The surface this binder covered was a short, mostly helical stretch of an IS3 family transposase from Piscirickettsia salmonis, where aromatic side chains and a small alanine sat among several lysines and an arginine. The design, an 84-residue minibinder, met it with its third and fourth helices. Every structure and every gain, loss or tie below was computed, not measured.

Target sequence: MVACNLVTLPRASYYRKKQHQSDDAEIISELKTLASKHKRWGCDKMVAYLKNKGKPWNHKRIRRVYIEMGLNT

Starting binder: MSKKIRRLIRKLRKARSKKDIKRLAKELYNEAADDLEDWDRRMIKEFIDDIDEETSEEELKMIVDYIINGVIKNIRAKAARANQ

Folding the sequences together gives this model.
């Protein structure tokens, strides 16, 4: 009986997208926490706080996620 | 980092009342302002100015941590640039 050899090669773009979506999930979780605790904080304060805490996300990425979440409309 | 800035950071970490925290944060800001990058300087000032009666103890702790970390980071970065 010949063993079944299924070779699945990971695609770099798939793993990159999955990793980025996971990082976006972390950004979303952090922004939800901050918005819950600080109802009067706007985007700039949230970005400043996360960068100050040493999060690896640049300002542009955090701001994009903030806008996509609709936090300041 | 100056002795005065170190003393103000120590006092700010120990401060317990909102009035003392806001006063000490303003003093630290005034002493460190020239060492701060423009965006960090504006954000620190905004955090301080917005402390009011509605600011919870939890928010105060987060603001104090932000100010102290921001001042230390900026002064260390300035010192590193001066040594290049």
């Amino acid at each position: 009986m010949v063993a079944c050899n299924l070779v699945t090669l990971p695609r770099a773009s798939y793993y990159r997208k999955k990793q980025h979506q996971s990082d976006d999930a972390e950004i979303i979780s952090e922004l939800k926490t901050l918005a819950s605790k600080h109802k009067r904080w706007g985007c700039d304060k949230m970005v400043a706080y996360l960068k100050n805490k040493g999060k690896p996300w640049n300002h542009k990425r955090i701001r994009r996620v903030y806008i996509e979440m609709g936090l300041n409309t | 980092m100056s002795k005065k800035i170190r003393r103000l950071i120590r006092k700010l970490r120990k401060a317990r009342s909102k009035k003392d925290i806001k006063r000490l944060a303003k003093e630290l800001y005034n002493e460190a302002a020239d060492d701060l990058e423009d965006w960090d300087r504006r954000m620190i000032k905004e955090f301080i100015d917005d402390i009011d009666e509605e600011t919870s103890e939890e928010e105060l702790k987060m603001i104090v941590d932000y100010i102290i970390n921001g001042v230390i980071k900026n002064i260390r970065a300035k010192a590193a640039r001066a040594n290049q």

The first mutant was E58M, predicted to be a far weaker binder than the starting design. Glu58, on the binder's fourth helix, had lain against the target's Lys37 and formed a salt bridge with it. Methionine has the length but not the charge, and the mutant found no reliable placement on the target. The starting interface may have depended on that ion pair.

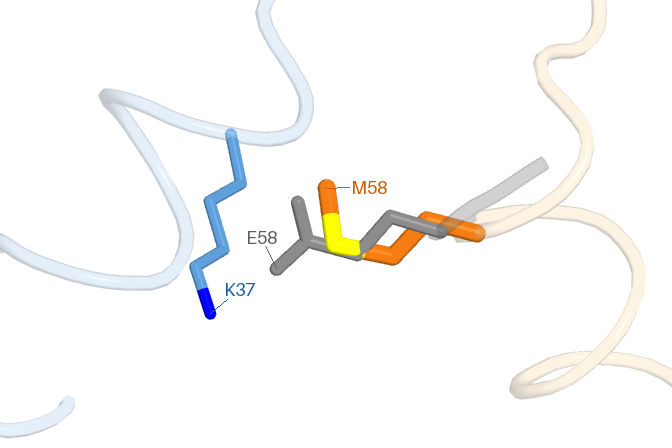
E58M beside target Lys37, with the old side chain in gray, the new one in orange and target residues in blue. In every panel, a dashed line is a polar contact in that particular model; the discussion ignores those that don't recur across predictions.

With E46M and E58Q together, modelled binding moved steeply downward from the start. Glu46, on the third helix, had rested against target Lys45, so both swaps took an acid away from a target lysine. Glutamine can hydrogen-bond but cannot replace a salt bridge. No dependable complex emerged, and the two effects could not be separated.

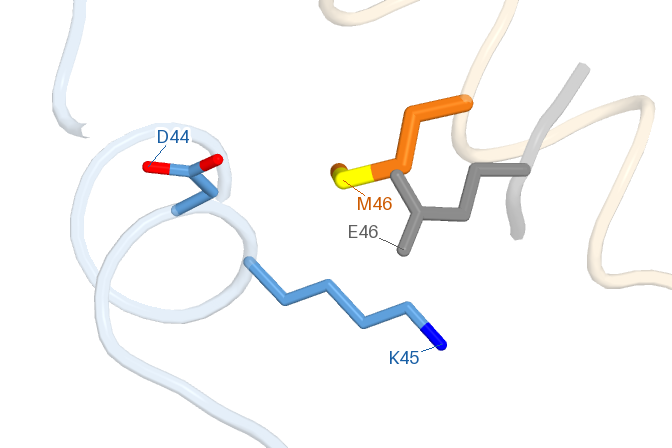
E46M with target Asp44 and Lys45.

Next came Y66V, a large predicted regression from the starting design. Tyr66, on the fourth helix, had covered target Ala48, Tyr49 and Asn52 and made a backbone hydrogen bond to Asn52. Valine is much smaller and has no polar group. Its docking was too uncertain to show which difference mattered.

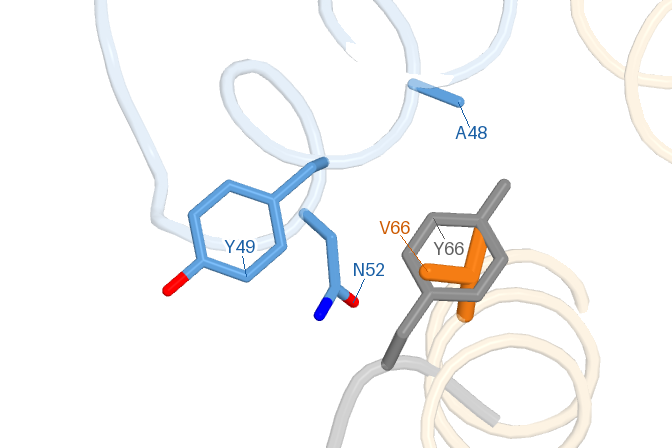
Y66V with target Ala48, Tyr49 and Asn52.

I44L with Y66F yielded a binder expected to grip less firmly than the original. Binder position 44, on the third helix, made no lasting contact with the target as either isoleucine or leucine. Phe66 touched the same residues as the tyrosine had, but the backbone hydrogen bond to target Asn52 was gone.

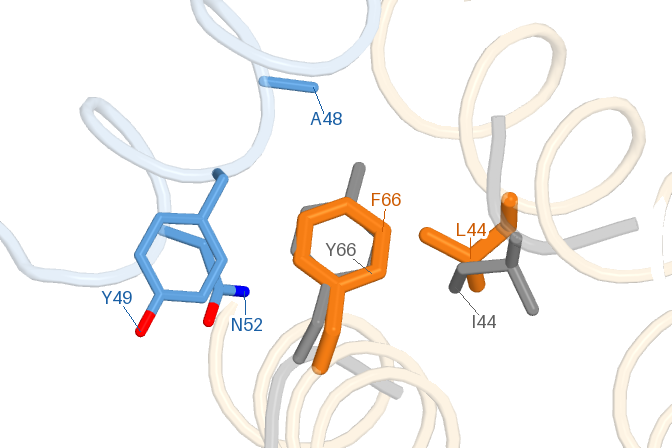
Y66F and I44L, shown with target Ala48, Tyr49 and Asn52.

For D65L plus N69D, the computed call against the start was strongly unfavorable. Both original residues sat on the fourth helix and only grazed target Asn52. The swaps made one site greasy and the other charged, and the complex became uncertain. Such faint contacts did not explain so large a drop.

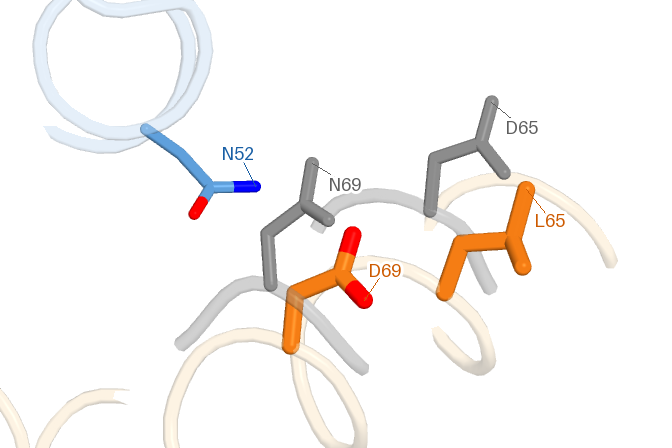
D65L and N69D near target Asn52.

The mutant carrying D50I, E54R and E59A was predicted to be a much weaker binder than the starting design. On the binder, Asp50 in the third helix had paired with target Lys45, and Glu54 in the following loop had brushed Arg40. Glu59, in the fourth helix, had leaned on target His38 and Trp41 and hydrogen-bonded to the latter. No convincing binding mode remained. Removing three acids and adding an arginine plausibly suited this basic surface poorly.

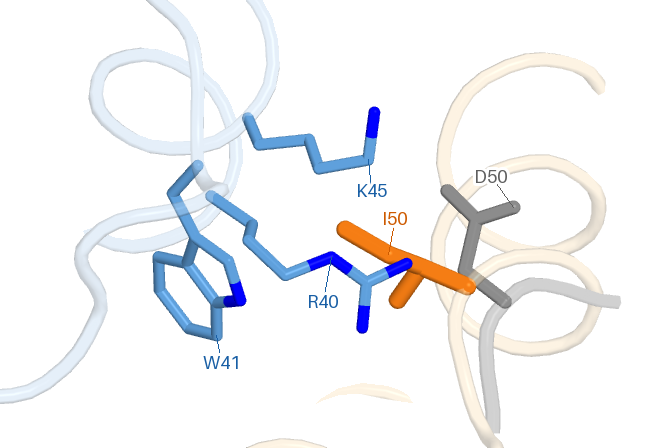
D50I with target Arg40, Trp41 and Lys45.

After Y66F alone, modelled binding moved downward relative to the start. This time the ring kept its packing on target Ala48, Tyr49 and Asn52, the backbone hydrogen bond survived, and binder Glu59 even gained a salt bridge to target Arg40. The contacts therefore did not account for the loss, although chemically the only thing removed was the tyrosine's hydroxyl.

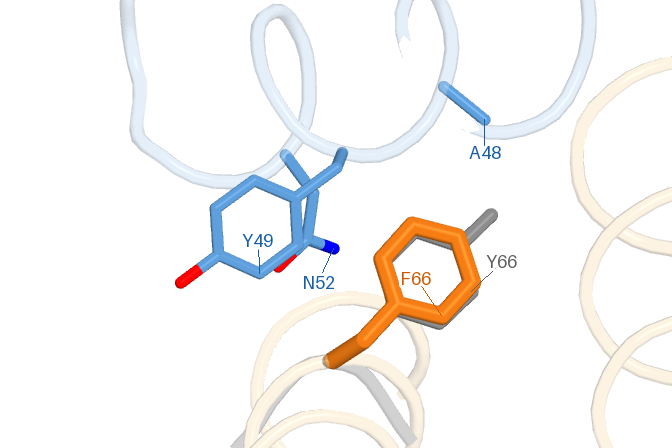
Y66F with target Ala48, Tyr49 and Asn52.

E58K with Y66M came out as a severe predicted regression from the original. Lysine put a positive charge where Glu58 had paired with target Lys37, while methionine replaced the ring over Ala48, Tyr49 and Asn52 with a flexible chain. Either could have contributed to the lack of a well-defined complex.

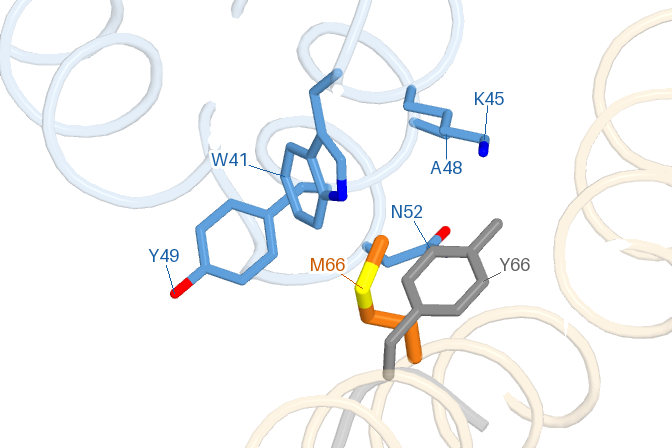
Y66M with target Trp41, Lys45, Ala48, Tyr49 and Asn52.

M43F and F47L gave a binder expected to hold on far less firmly than the starting design. These residues sat one turn apart on the third helix, Met43 against target Asp44, Lys45 and Ala48, and Phe47 against Trp41 and Lys45. The mutant could not be placed with confidence. Both swaps stayed hydrophobic, which suggested that shape mattered in this patch as well as greasiness.

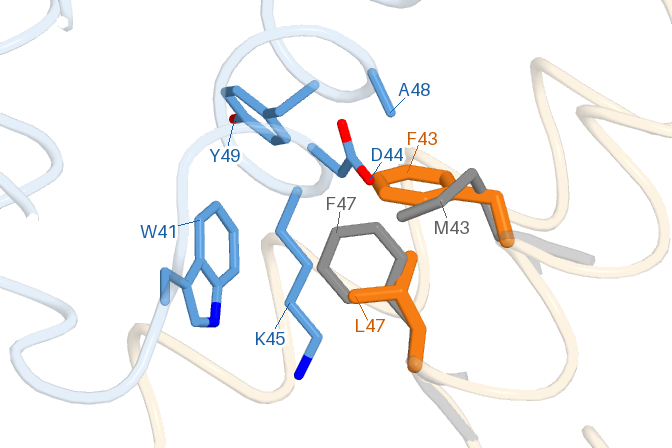
M43F and F47L laid onto the earlier design's pose, with target Trp41, Asp44, Lys45, Ala48 and Tyr49.

E46Q and M62D were evaluated together, and the predicted effect relative to the start was favorable. Gln46 only skimmed target Lys45, where the glutamate had packed. On the fourth helix, Met62 had simply rested on target His38 and Tyr49. Asp62 kept that packing, hydrogen-bonded to both and added a salt bridge to Lys37. Histidine and tyrosine offer polar groups that methionine can hardly use, so M62D was the likelier source of the gain, though it was never tested alone. Both swaps were carried forward as the best design so far.

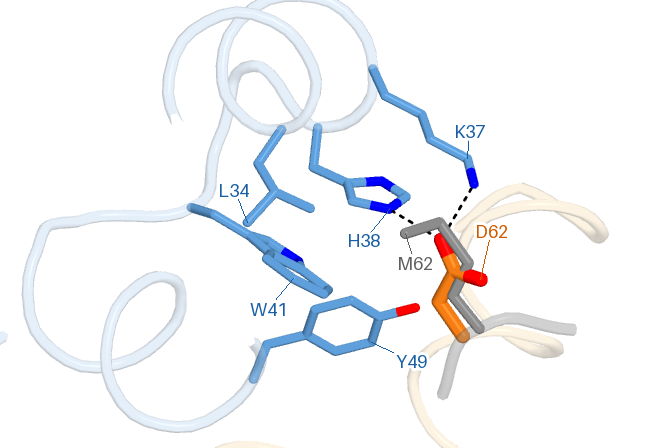
M62D with target Leu34, Lys37, His38, Trp41 and Tyr49.

As a variant of that design, Y66T was predicted to be a stronger binder. Threonine gave up target Tyr49 but stayed on Ala48 and Asn52, and it restored the backbone hydrogen bond to Asn52 that Tyr66 had lacked in this background. Binder Trp39, Phe47 and Asn69 gained packing on target Asp44, Ala48 and Asn52 respectively, while binder Lys73 lost a hydrogen bond to the Asn52 backbone.

The smaller residue may have let the helices settle closer. Size could not be the whole explanation, since the similarly shaped valine had fared badly. Threonine's hydroxyl, or the presence of Asp62 and Gln46, may have made the difference. Y66T joined the best design so far.

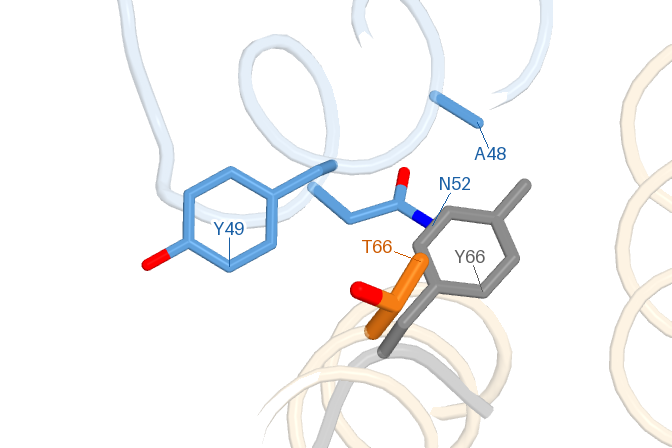
Y66T with target Ala48, Tyr49 and Asn52.

Adding D40F and E59Q sent modelled binding sharply downward from the best design so far. Binder Asp40 had been forming a salt bridge with target Lys51, whereas Phe40 merely brushed Asn52. Gln59 stayed on target His38 and bonded to the Lys37 backbone, but lost the glutamate's contacts with Trp41 and its salt bridge to Arg40. Binder Gln46 also came off Lys45, and Thr66 lost its backbone bond to Asn52, suggesting a disturbance across the interface.

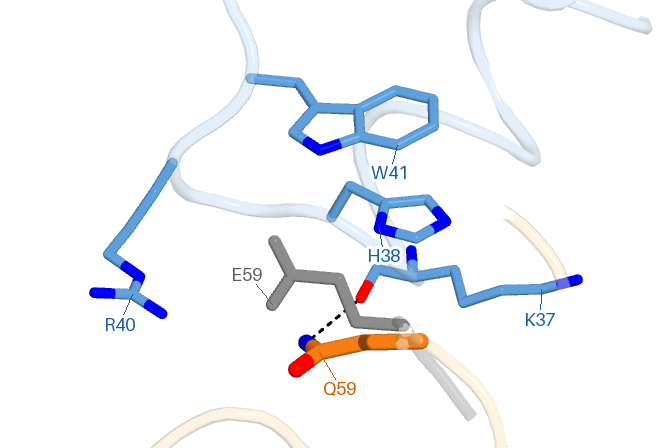
E59Q with target Lys37, His38, Arg40 and Trp41.

E59K on its own amounted to no real predicted change from the best design so far. Lys59 kept only the packing on target His38. Binder Asp40 and Asp52 lost their salt bridges to target Lys51 and Arg40, and Gln46 left Lys45, while binder Lys73 gained a hydrogen bond to Asn52. The tie was hard to explain from these contacts, but it suggested that Glu59 was more dispensable than it looked. The glutamate stayed.

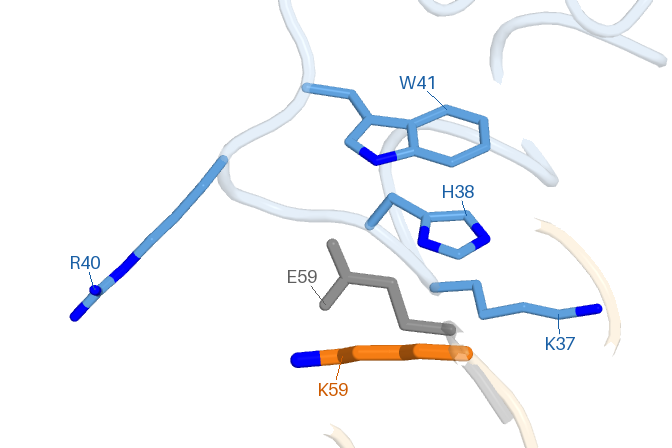
E59K with target Lys37, His38, Arg40 and Trp41.

D40Q, E59L and N69Q yielded a binder expected to grip much less firmly than the best design so far. They removed the acids facing target Lys51 and Arg40 and lengthened the side chain resting on Asn52, and no trustworthy arrangement was found. Since position 59 had tolerated lysine, the loss of its charge alone was an unlikely explanation.

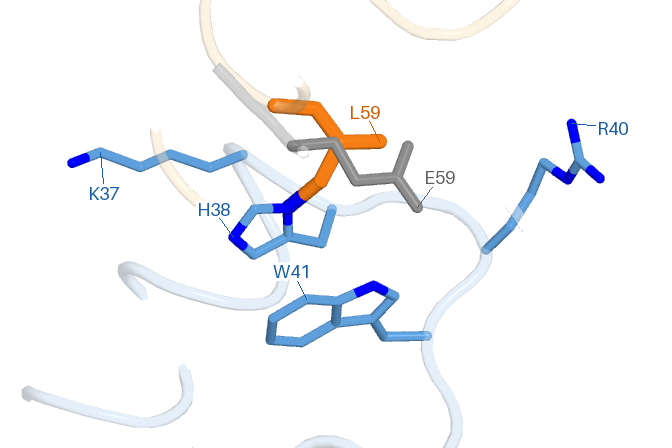
E59L with target Lys37, His38, Arg40 and Trp41.

For D52Y, E54Q and K73R, the computed verdict against the best design so far was favorable. In the binder's loop, Asp52 had paired with target Arg40 and Glu54 had grazed it, but neither replacement kept a steady contact. Binder Thr55 and Glu59 also lost their links to Arg40. On the fourth helix, Lys73 had bonded to the backbone of target Lys51. Arg73 instead packed against Lys51, despite the like charge, and hydrogen-bonded to Asn52.

Arginine's broad guanidinium group can pack and donate hydrogen bonds at once, which may have helped, but the loop swaps could also have contributed. All three entered the best design so far.

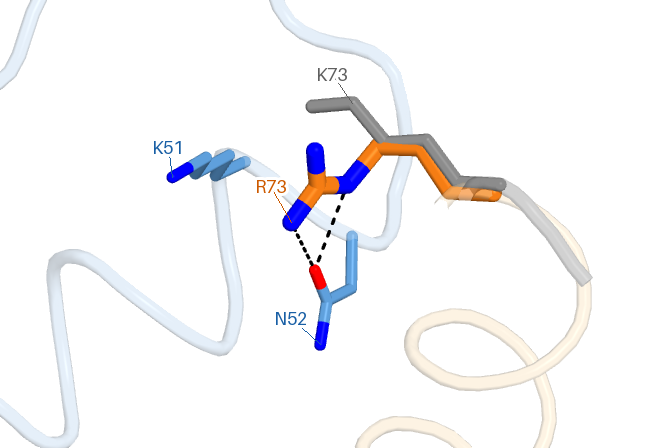
K73R with target Lys51 and Asn52.

The mutant with D62W and R73Q was predicted to be a far weaker binder than that design. Asp62 had been nestled against target His38, Trp41 and Tyr49, with a salt bridge to Lys37 and a hydrogen bond to His38. Tryptophan is bulky and uncharged, a likely mismatch there, and glutamine shortened the side chain reaching Lys51 and Asn52. The docking again became unreliable.

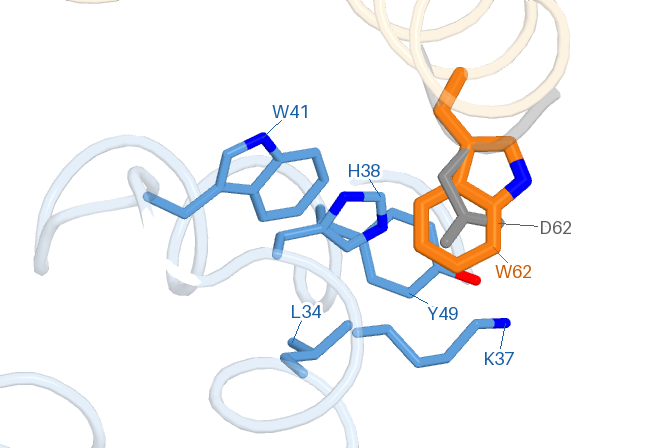
D62W with target Leu34, Lys37, His38, Trp41 and Tyr49.

With E58W and R73Q, modelled binding moved downward from the best design so far. Glu58 by now only packed on target Lys37, and Trp58 touched both Lys37 and His38. Gln73 traded arginine's packing on Lys51 for packing on Asn52 and bonded to the backbones of both. However, binder Glu59 and Asp62 came off target Trp41, and Gln46 came off Lys45, so the new contacts may have cost the fit elsewhere. This milder loss, also with R73Q, pointed to D62W as a major part of the preceding collapse.

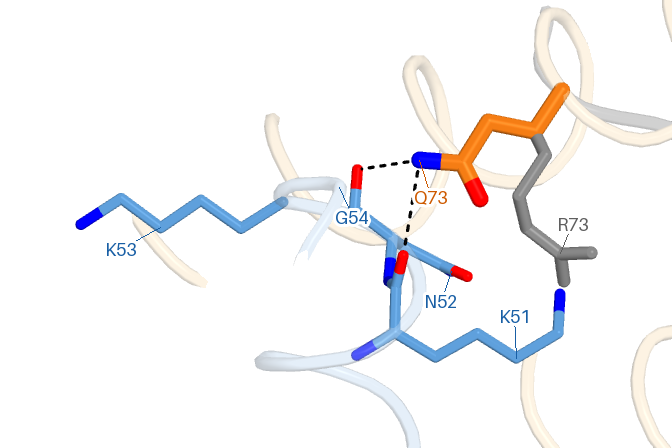
R73Q with target Lys51, Asn52, Lys53 and Gly54.

F47M with R73H was a large predicted regression from the best design so far. Met47 still reached target Trp41 and Lys45 but no longer Ala48, and the shorter His73 had no stable contact with the target. Binder Asp50 gained packing on Lys45, but Met43 and Gln46 lost theirs, and Thr66's backbone bond to Asn52 disappeared. Both helices seemed to loosen, and neither swap could be singled out.

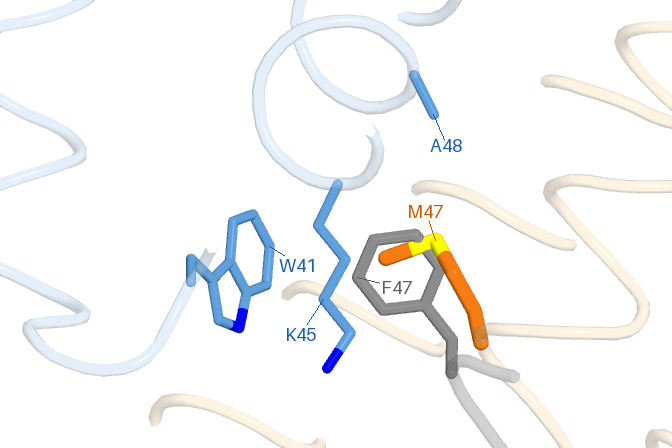
F47M with target Trp41, Lys45 and Ala48.

The best design overall carried E46Q, D52Y, E54Q, M62D, Y66T and K73R. It was predicted to bind far better than the start, with a confidently modelled interface.

Final binder: MSKKIRRLIRKLRKARSKKDIKRLAKELYNEAADDLEDWDRRMIKQFIDDIYEQTSEEELKDIVDTIINGVIRNIRAKAARANQ

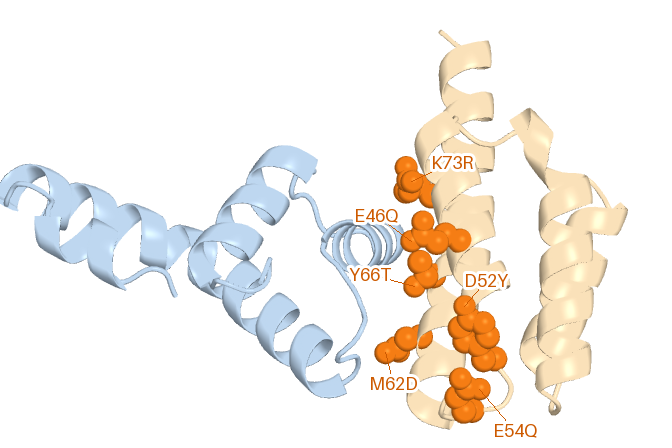
The final complex, with the target in pale blue, the binder in pale orange and the side chains that differ from the start as orange spheres.

For this target, the predictions favored a hydrophobic patch with well-placed acids around it. The patch came from binder Trp39, Met43 and Phe47, covering target Trp41, Asp44, Lys45, Val47 and Ala48. Binder Asp40 and Asp50 paired with target Lys51 and Lys45, and the short acid Asp62 engaged Lys37 and His38 while packing on Trp41 and Tyr49. Glu58 was worth keeping beside Lys37. Around target Asn52, the preferred binder residues were a small, polar threonine at 66, asparagine at 69 and a long, hydrogen-bonding arginine at 73. Binder position 59 tolerated a charge reversal, and salt bridges to target Arg40 appeared dispensable.

The predictions argued against methionine at 58 and against valine or phenylalanine at 66, each tested alone in the starting design. On the less certain evidence of combined swaps, they also disfavored bulk at 62, reshaping 43 and 47, shortening 73 and removing the acids that faced the target's Lys45 and Lys51 from positions 50 and 40.